# Designing a Minibinder Against ParA: A Walk Along the Interface

Our target is the chromosome partitioning protein ParA from *Roseibacillus persicicus*, or perhaps one domain of it. ParA proteins are best known as ATPases that help bacteria segregate their DNA.

Target sequence: MSSDNLQQEITQLRTDLQNLGEIDDATREELSLLEKRIEDLLDEGNEEETVPEKVISQIEETATNFAVQHPKAEGLLRRIAYALGRMGI

The site is almost entirely helical. It takes in a first helix around Leu6 to Leu17, a second from Ala26 to Leu41, a third from Pro52 to Phe66, and a last from Lys72 to Met87. Greasy side chains line much of it, with charged ones such as Glu30, Arg37 and Lys72 among them.

The binder is an 82-residue minibinder with three helices. Helix 1 lies along the target's last helix, helix 2 crosses the middle of the site, and helix 3 runs near the target's first helix.

Starting binder: DIEEVLGLLEELIDEMAATVGSDDISDTIAFIQTFNIVMSTLSFLKKYIKKMKKKSKKDKKMIKRIKKLQKKSIKLLKKKLN

Structure prediction before any mutation:
């Protein structure tokens, strides 16, 4: 299992982004969420998956961040949020 | 509906695949943010389907599709971090 390597690579990415001055509070939160997901995957005895309470809000906030440089992804994100909202979420 | 969301998530995963080789910092940040959303939404849908307690063939097929997409996303992340 190469999960230790994946954790090391994510830590290195965080360090690289910090050194480049490209890490803000939003990016830091995303990296922390990623680290937690990797930890959950490494703990095979953990049957509970990490699920954010406000997935639609997370999607819409990210779509706003993508609007200028990633318009294709922005469009997809807004469509996902709308579809989830129709499901009563 | 759930199938619509899964189709849109597949398109997002295609966007991740298109930028996996990019050294651009904006593309890398967007890749990570997209990965987190894909995994969060897939985990939510899996829990949502299990909560409905229908246990139908359609529900089992959707769970299998969700797991396949999670595995694909993790493989792309591993490629990005290489």
């Amino acid at each position: 299992m190469s999960s230790d390597n994946l954790q090391q690579e994510i830590t290195q990415l965080r360090t690289d982004l910090q050194n480049l001055g490209e890490i803000d509070d939003a990016t830091r939160e995303e990296l922390s969420l990623l680290e937690k997901r990797i930890e959950d995957l490494l703990d095979e005895g953990n049957e509970e998956e990490t699920v954010p309470e406000k997935v639609i809000s997370q999607i819409e906030e990210t779509a706003t961040n993508f609007a200028v440089q990633h318009p294709k992804a922005e469009g997809l994100l807004r469509r996902i949020a709308y579809a989830l909202g129709r499901m009563g979420i | 509906d759930i199938e619509e969301v899964l189709g849109l998530l597949e398109e997002l995963i295609d966007e991740m695949a298109a930028t996996v080789g990019s050294d651009d910092i904006s593309d890398t940040i967007a890749f990570i943010q997209t990965f987190n959303i894909v995994m969060s939404t897939l985990s939510f849908l899996k829990k949502y389907i299990k909560k409905m307690k229908k246990k139908s063939k359609k529900d089992k097929k959707m769970i299998k599709r969700i797991k396949k997409l999670q595995k694909k996303s993790i493989k792309l992340l591993k490629k990005k971090l290489n």

Every effect on binding described here comes from a computed interface score, and the structures are models too; nothing has been measured. Whether any of these designs really binds is unknown. Each candidate is compared with the incumbent, the best-ranked design so far.

## Helix 1 and the near half of helix 2

The first candidate carries three replacements: Ile25 to Ala, Phe35 to Leu and Ile37 to Thr. It ranks level with the incumbent, which stays. Ala25 loses the contact with target Leu17, while Leu35 still rests against target Leu34. Thr37 keeps target Gln58 and Ile59 and hydrogen-bonds to Thr62, but gives up Leu77. The pose also shifts. Perhaps the new polar contact offsets some lost greasy ones, though the three effects can't be separated.

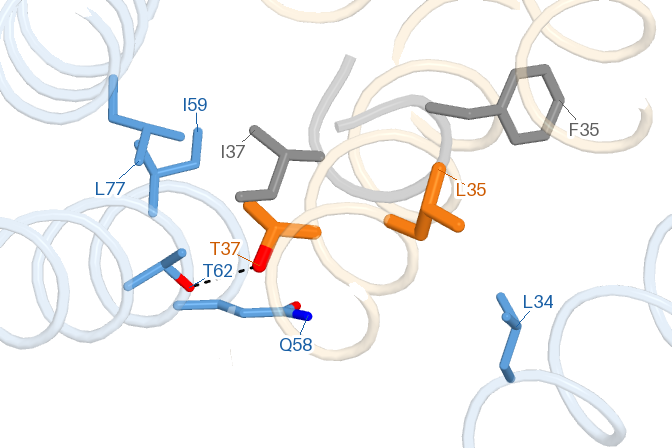
Close-up of Ile37 to Thr and Phe35 to Leu, with the old side chains in gray, the new in orange and target residues, including Leu34, Ile59 and Thr62, in blue. Here and below, any dashes link polar atoms that lie close in one sampled model; the discussion ignores those that don't recur across predictions.

Next comes a single replacement on helix 1, Glu15 to Trp. The modelled interaction is essentially unchanged, so the incumbent remains. Glu15 forms a salt bridge with target Lys72; Trp15 loses it and lies against target His70 and Ala73 instead. A broad aromatic surface may make up for the missing charge pair.

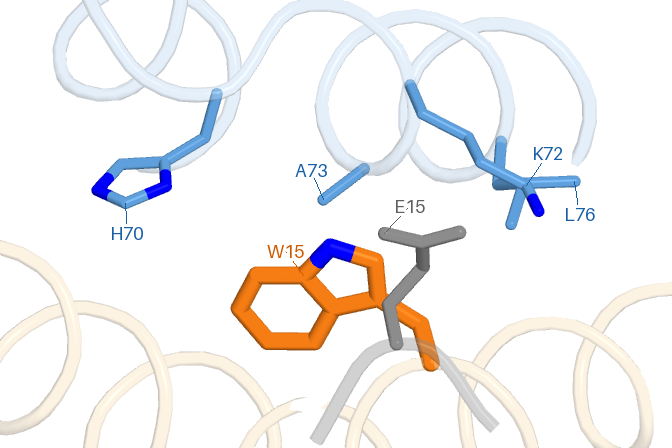
Close-up of Glu15 to Trp, with target residues His70, Lys72, Ala73 and Leu76.

Now Val5 to Met is paired with Gln33 to Arg. This candidate ranks lower, and the incumbent holds. Yet Met5 keeps target Ala83 and Leu84 and adds Ile80, and Arg33 gains a salt bridge with target Glu30 while losing Phe66. The pose moves as well. These contacts don't explain the predicted loss.

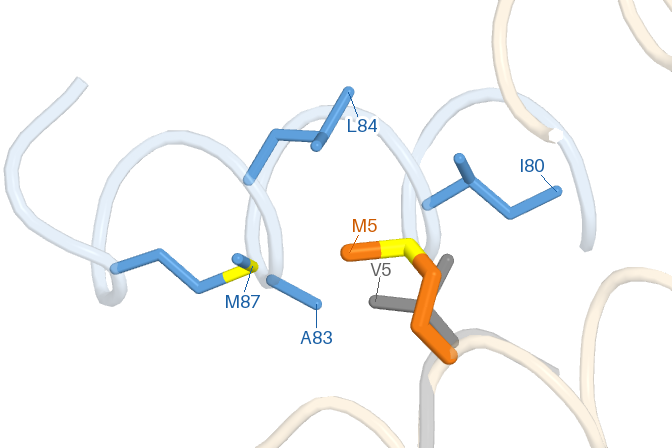
Close-up of Val5 to Met, the old binder laid onto the new pose, with target residues Ile80, Ala83, Leu84 and Met87.

## The far half of helix 2 and the end of helix 3

Phe44 to Tyr is tried alone. Predicted affinity stays about where it was, and the incumbent is kept. Both side chains touch target Val51 and Ile89, so the added hydroxyl seems neither to help nor to hurt.

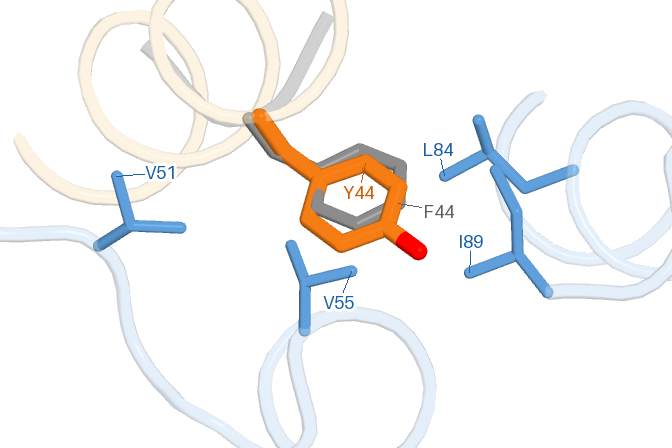
Close-up of Phe44 to Tyr, with target residues Val51, Val55, Leu84 and Ile89.

Another candidate combines Phe35 to Asp, Lys46 to Arg and Leu81 to Ile. By the score it is neither superior nor inferior, so it isn't carried forward. Asp35 makes only slight contact with target Leu34, a greasy neighbor that offers its charge nothing. Arg46 pairs with target Glu44, where Lys46 paired with Glu49. Ile81 trades target Leu6, Glu9 and Ile10 for Leu17 and Leu20. The pose shifts, and Gln33 picks up a hydrogen bond to target Glu30, so losses and gains may be balancing out.

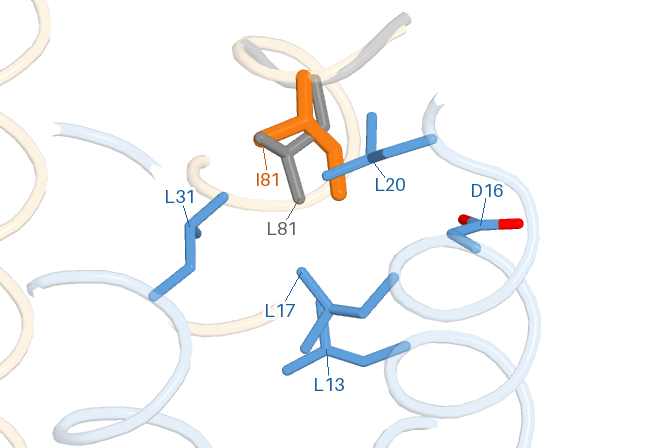
Close-up of Leu81 to Ile, the old binder laid onto the new pose, with target residues Leu13, Asp16, Leu17, Leu20 and Leu31.

## The middle of helix 2

Here a single atom group changes: Asn36 to Asp. The modelled interaction gets stronger, and this candidate becomes the new incumbent. Asn36 hydrogen-bonds to target Glu30 and touches Leu33. Asp36 instead forms a salt bridge with target Arg37, hydrogen-bonds to Gln58 and rests against Leu34. A negative charge beside a positive arginine is the likely reason, although the pose also shifts and brings Ile29 against target Ala26 and Glu30.

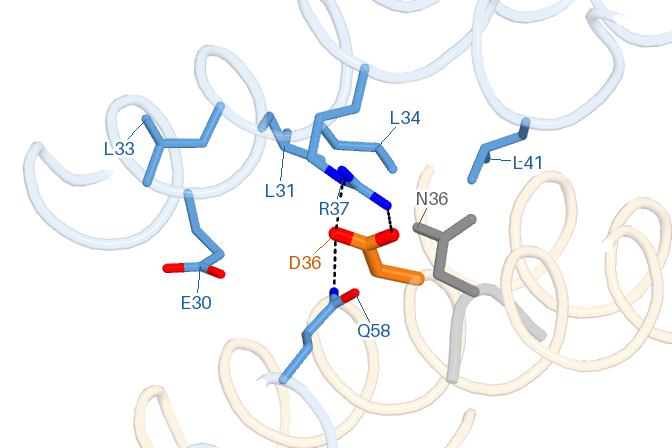
Close-up of Asn36 to Asp, with target residues including Glu30, Leu34, Arg37 and Gln58.

On that new incumbent, Ala18 to Glu, Ser40 to Val and Thr41 to Ile arrive together. The result is a predicted loss, and Asp36's design stays in place. Position 18 has no steady target contact before or after. Val40 meets target Pro52 but gives up Ser40's hydrogen bond to Arg37, which a greasy side chain can't replace; that may contribute. Ile41 gains firmer contact with target Ile59 and Ile80. The pose shifts too, so no one replacement can be blamed.

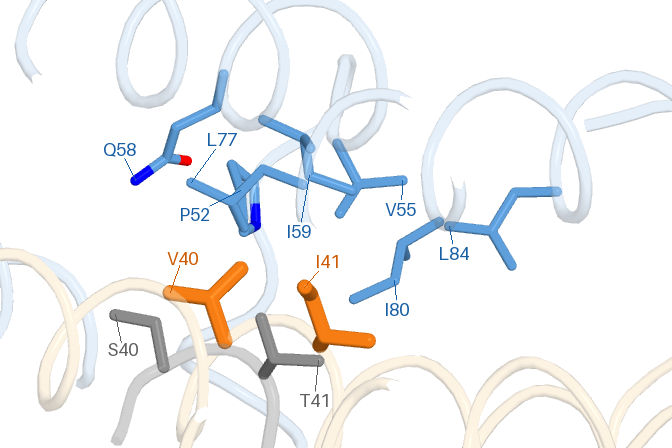
Close-up of Ser40 to Val and Thr41 to Ile, with target residues including Pro52, Ile59 and Ile80.

The next trio is Asp1 to Ser, Phe44 to Met and Lys46 to Arg. It is superior by the score and becomes the incumbent. Residue 1 only grazes target Met87 either way, and Arg46 keeps the salt bridge with target Glu44. Met44 retains target Thr50, Pro52, Val55 and Ile89 and adds Leu84. A long, flexible greasy side chain may suit this pocket, but the trio shares the credit.

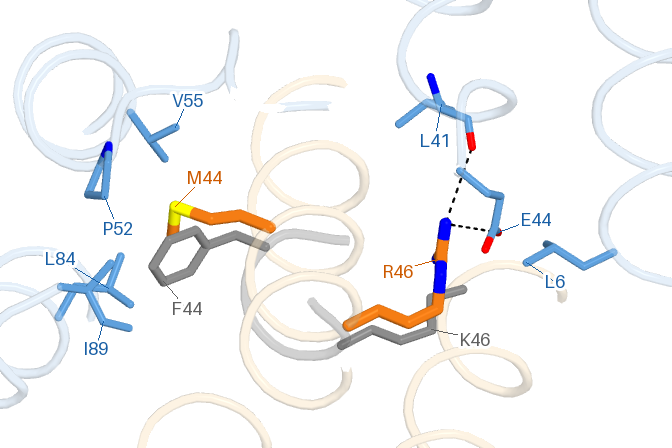
Close-up of Phe44 to Met and Lys46 to Arg, with target residues including Glu44, Pro52, Val55, Leu84 and Ile89.

## Helix 3 against the target's first helix

Two lysines go in at once: Gln70 to Lys and Ile74 to Lys. The candidate ranks far lower, and the incumbent stands. Gln70 touches target Leu6, and Ile74 touches Glu9 and Leu13. Lys70 has no steady contact, and Lys74 only brushes target Glu44. Charged side chains probably sit poorly among these leucines. The pose shifts, and Ile29 also loses target Ala26 and Glu30.

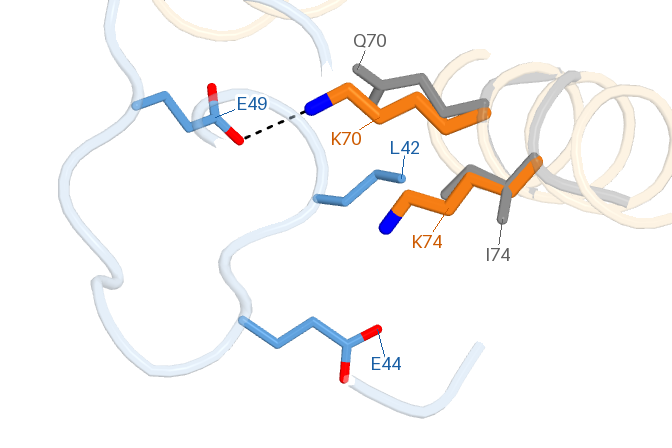
Close-up of Ile74 to Lys and Gln70 to Lys, the old binder laid onto the new pose, with target residues Leu42, Glu44 and Glu49.

Position 74 returns alone, as Ile74 to His. Predicted affinity drops sharply, and the incumbent is retained. His74 isn't short of partners: it hydrogen-bonds to target Glu35 and touches Ile38, Glu39 and Leu42. But it leaves Glu9 and Leu13, and the whole pose moves. The new polar contacts apparently don't repay the loss of a greasy side chain here.

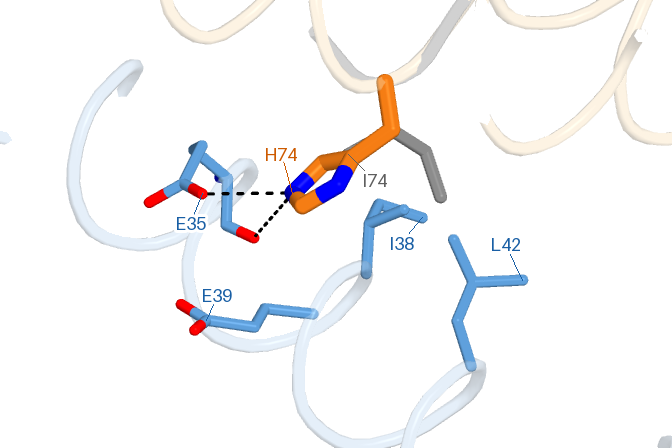
Close-up of Ile74 to His, the old binder laid onto the new pose, with target residues Glu35, Ile38, Glu39 and Leu42.

## Helix 2 again, with helix 3 alongside

One candidate puts back two starting residues: Asp36 to Asn and Met44 to Phe. The modelled interaction becomes much weaker, and the incumbent is unchanged. Asn36 returns to target Glu30 and Leu33, without the salt bridge to Arg37. Phe44 keeps only Val55 and Ile89 of Met44's contacts. Losing the charge pair is a plausible cause, but the two reversions share the blame.

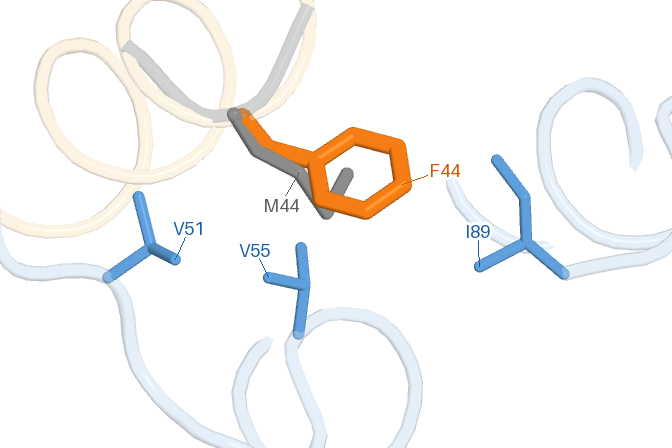
Close-up of Met44 to Phe, the old binder laid onto the new pose, with target residues Val51, Val55 and Ile89.

Then Ser43 to Phe is joined by Gln70 to Leu. Together they give a predicted gain and make a new incumbent. Ser43 scarcely meets target Leu41, whereas Phe43 reaches Leu6, Ile10 and Leu41. Leu70 keeps target Leu6 and adds Ile10. Two greasy side chains likely suit this greasy patch, though their shares are unknown.

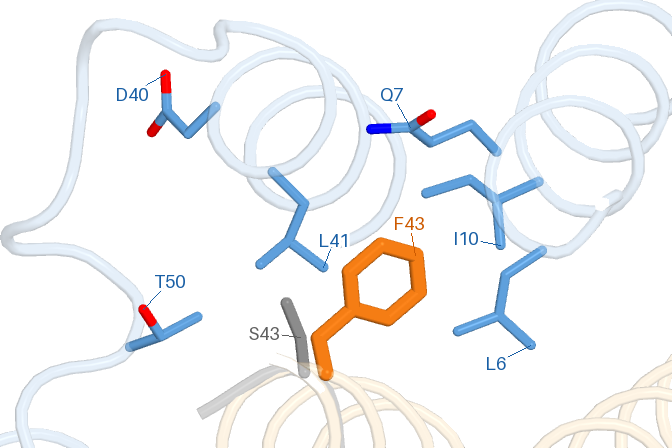
Close-up of Ser43 to Phe, with target residues including Leu6, Ile10 and Leu41.

## The helix 1 face

Leu9 to Ile is a small swap. The rank doesn't move, and the incumbent stays. Both residues rest against target Ile80, and their size and greasiness are nearly the same.

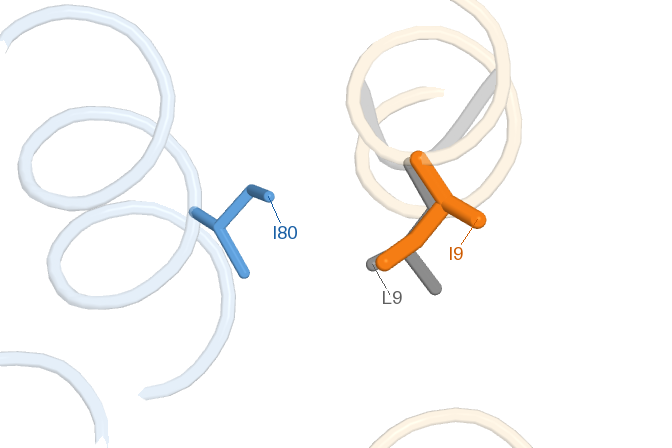
Close-up of Leu9 to Ile, with target residue Ile80.

Glu11 to Asn removes a charge. Again the score sees no real difference, and nothing is carried forward. Either side chain touches target Leu76, which has no charge to answer Glu11's, so the charge is probably of little use there.

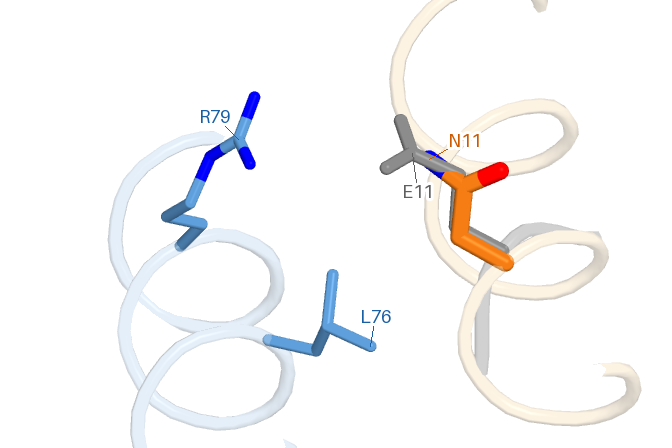
Close-up of Glu11 to Asn, with target residues Leu76 and Arg79.

## Across the three helices

Glu15 to Leu, Ile32 to Met and Ser40 to Asn form the next candidate. It is far inferior by the score, and the incumbent holds. Leu15 loses the salt bridge to target Lys72 but gains Ala73 and Leu76. Met32 leaves target Glu30, Leu31 and Leu34 for Leu13, Arg14 and Leu17. Asn40 hydrogen-bonds to target Gln58. With the pose shifting as well, the contacts don't show which replacement does the damage.

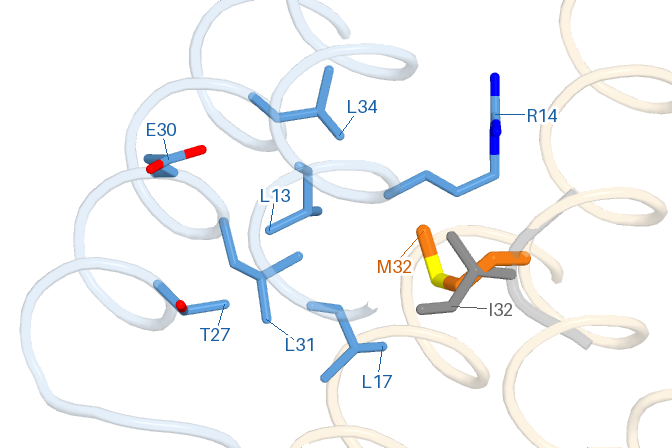
Close-up of Ile32 to Met, with target residues including Leu13, Leu17, Leu31 and Leu34.

Phe43 to Met tests the newer residue at that position. The candidate comes out even, so Phe43 stays. Met43 still meets target Ile10 and Leu41 but not Leu6. Greasy bulk seems to matter more here than an aromatic ring.

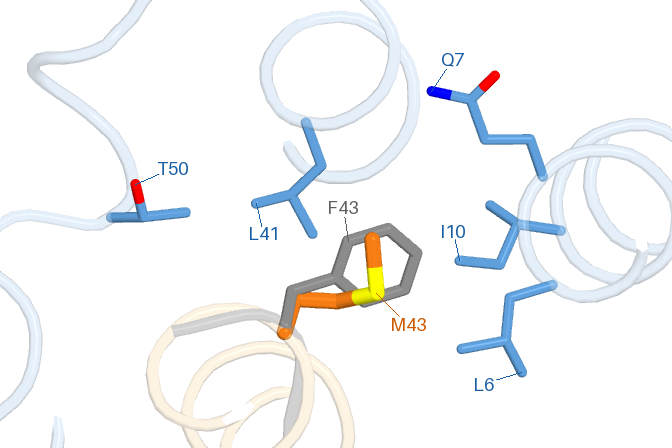
Close-up of Phe43 to Met, with target residues including Leu6, Ile10 and Leu41.

Phe35 to Met, Asp36 to Ser and Lys71 to Tyr come as a set. Predicted affinity is lower, and the incumbent is kept. Met35 loses target Leu13 and Leu34. Ser36 still hydrogen-bonds to target Arg37 but, being uncharged, can't form the salt bridge, which may well count against it. Tyr71 gains contact with target Leu6. The three effects remain entangled.

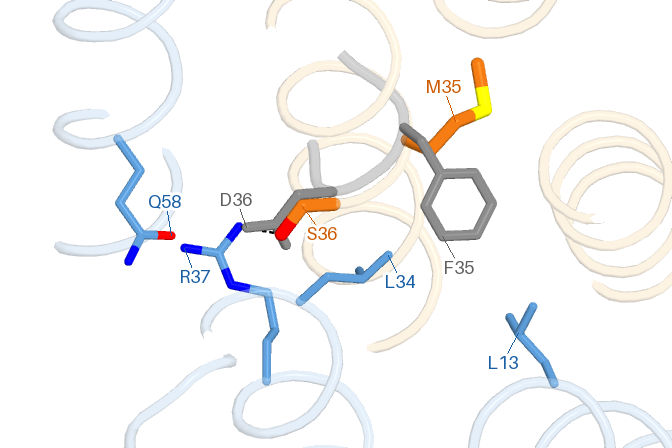
Close-up of Asp36 to Ser and Phe35 to Met, with target residues Leu13, Leu34, Arg37 and Gln58.

## The whole interface

That leaves the incumbent with Phe43 and Leu70 as the overall best. It also carries Ser1, Asp36, Met44 and Arg46, and it ranks far higher than the starting design by prediction.

Final binder: SIEEVLGLLEELIDEMAATVGSDDISDTIAFIQTFDIVMSTLFMLRKYIKKMKKKSKKDKKMIKRIKKLLKKSIKLLKKKLN

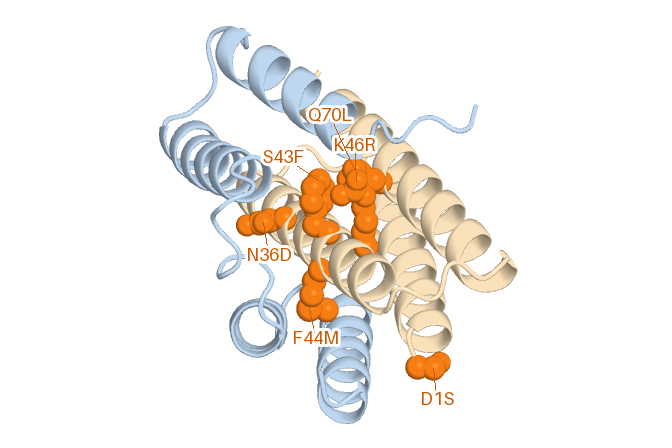
The whole final complex, target in pale blue and binder in pale orange, with the side chains that differ from the start as orange spheres.

## What this target wants from a binder

The predictions favor a negative charge at position 36, facing target Arg37. Asp36 is the clearest lesson, because its gain comes from a single replacement; Asn and Ser there also appear in lower-ranked candidates, though in company.

They favor a greasy side chain at position 74, against target Leu13. His alone ranks far lower, and Lys does so as part of a pair. Nearby, position 43 suits a large greasy residue, Phe or Met, close to target Ile10 and Leu41. Leu70 looks helpful beside it, but was never tested apart from Phe43.

Position 44 accepts Phe or Tyr equally in the starting design. Met44 belongs to the best design, yet its own share is unproven. On helix 1, positions 9 and 11 tolerate modest changes, and position 15 accepts Trp despite the lost salt bridge to Lys72.

What should a designer avoid? Mainly polar or charged side chains at position 74, and giving up the charge at 36. Be wary, too, of judging a replacement by its new contacts alone: His74 finds several and still ranks far lower. In these models, a new contact helps only if the rest of the interface survives it.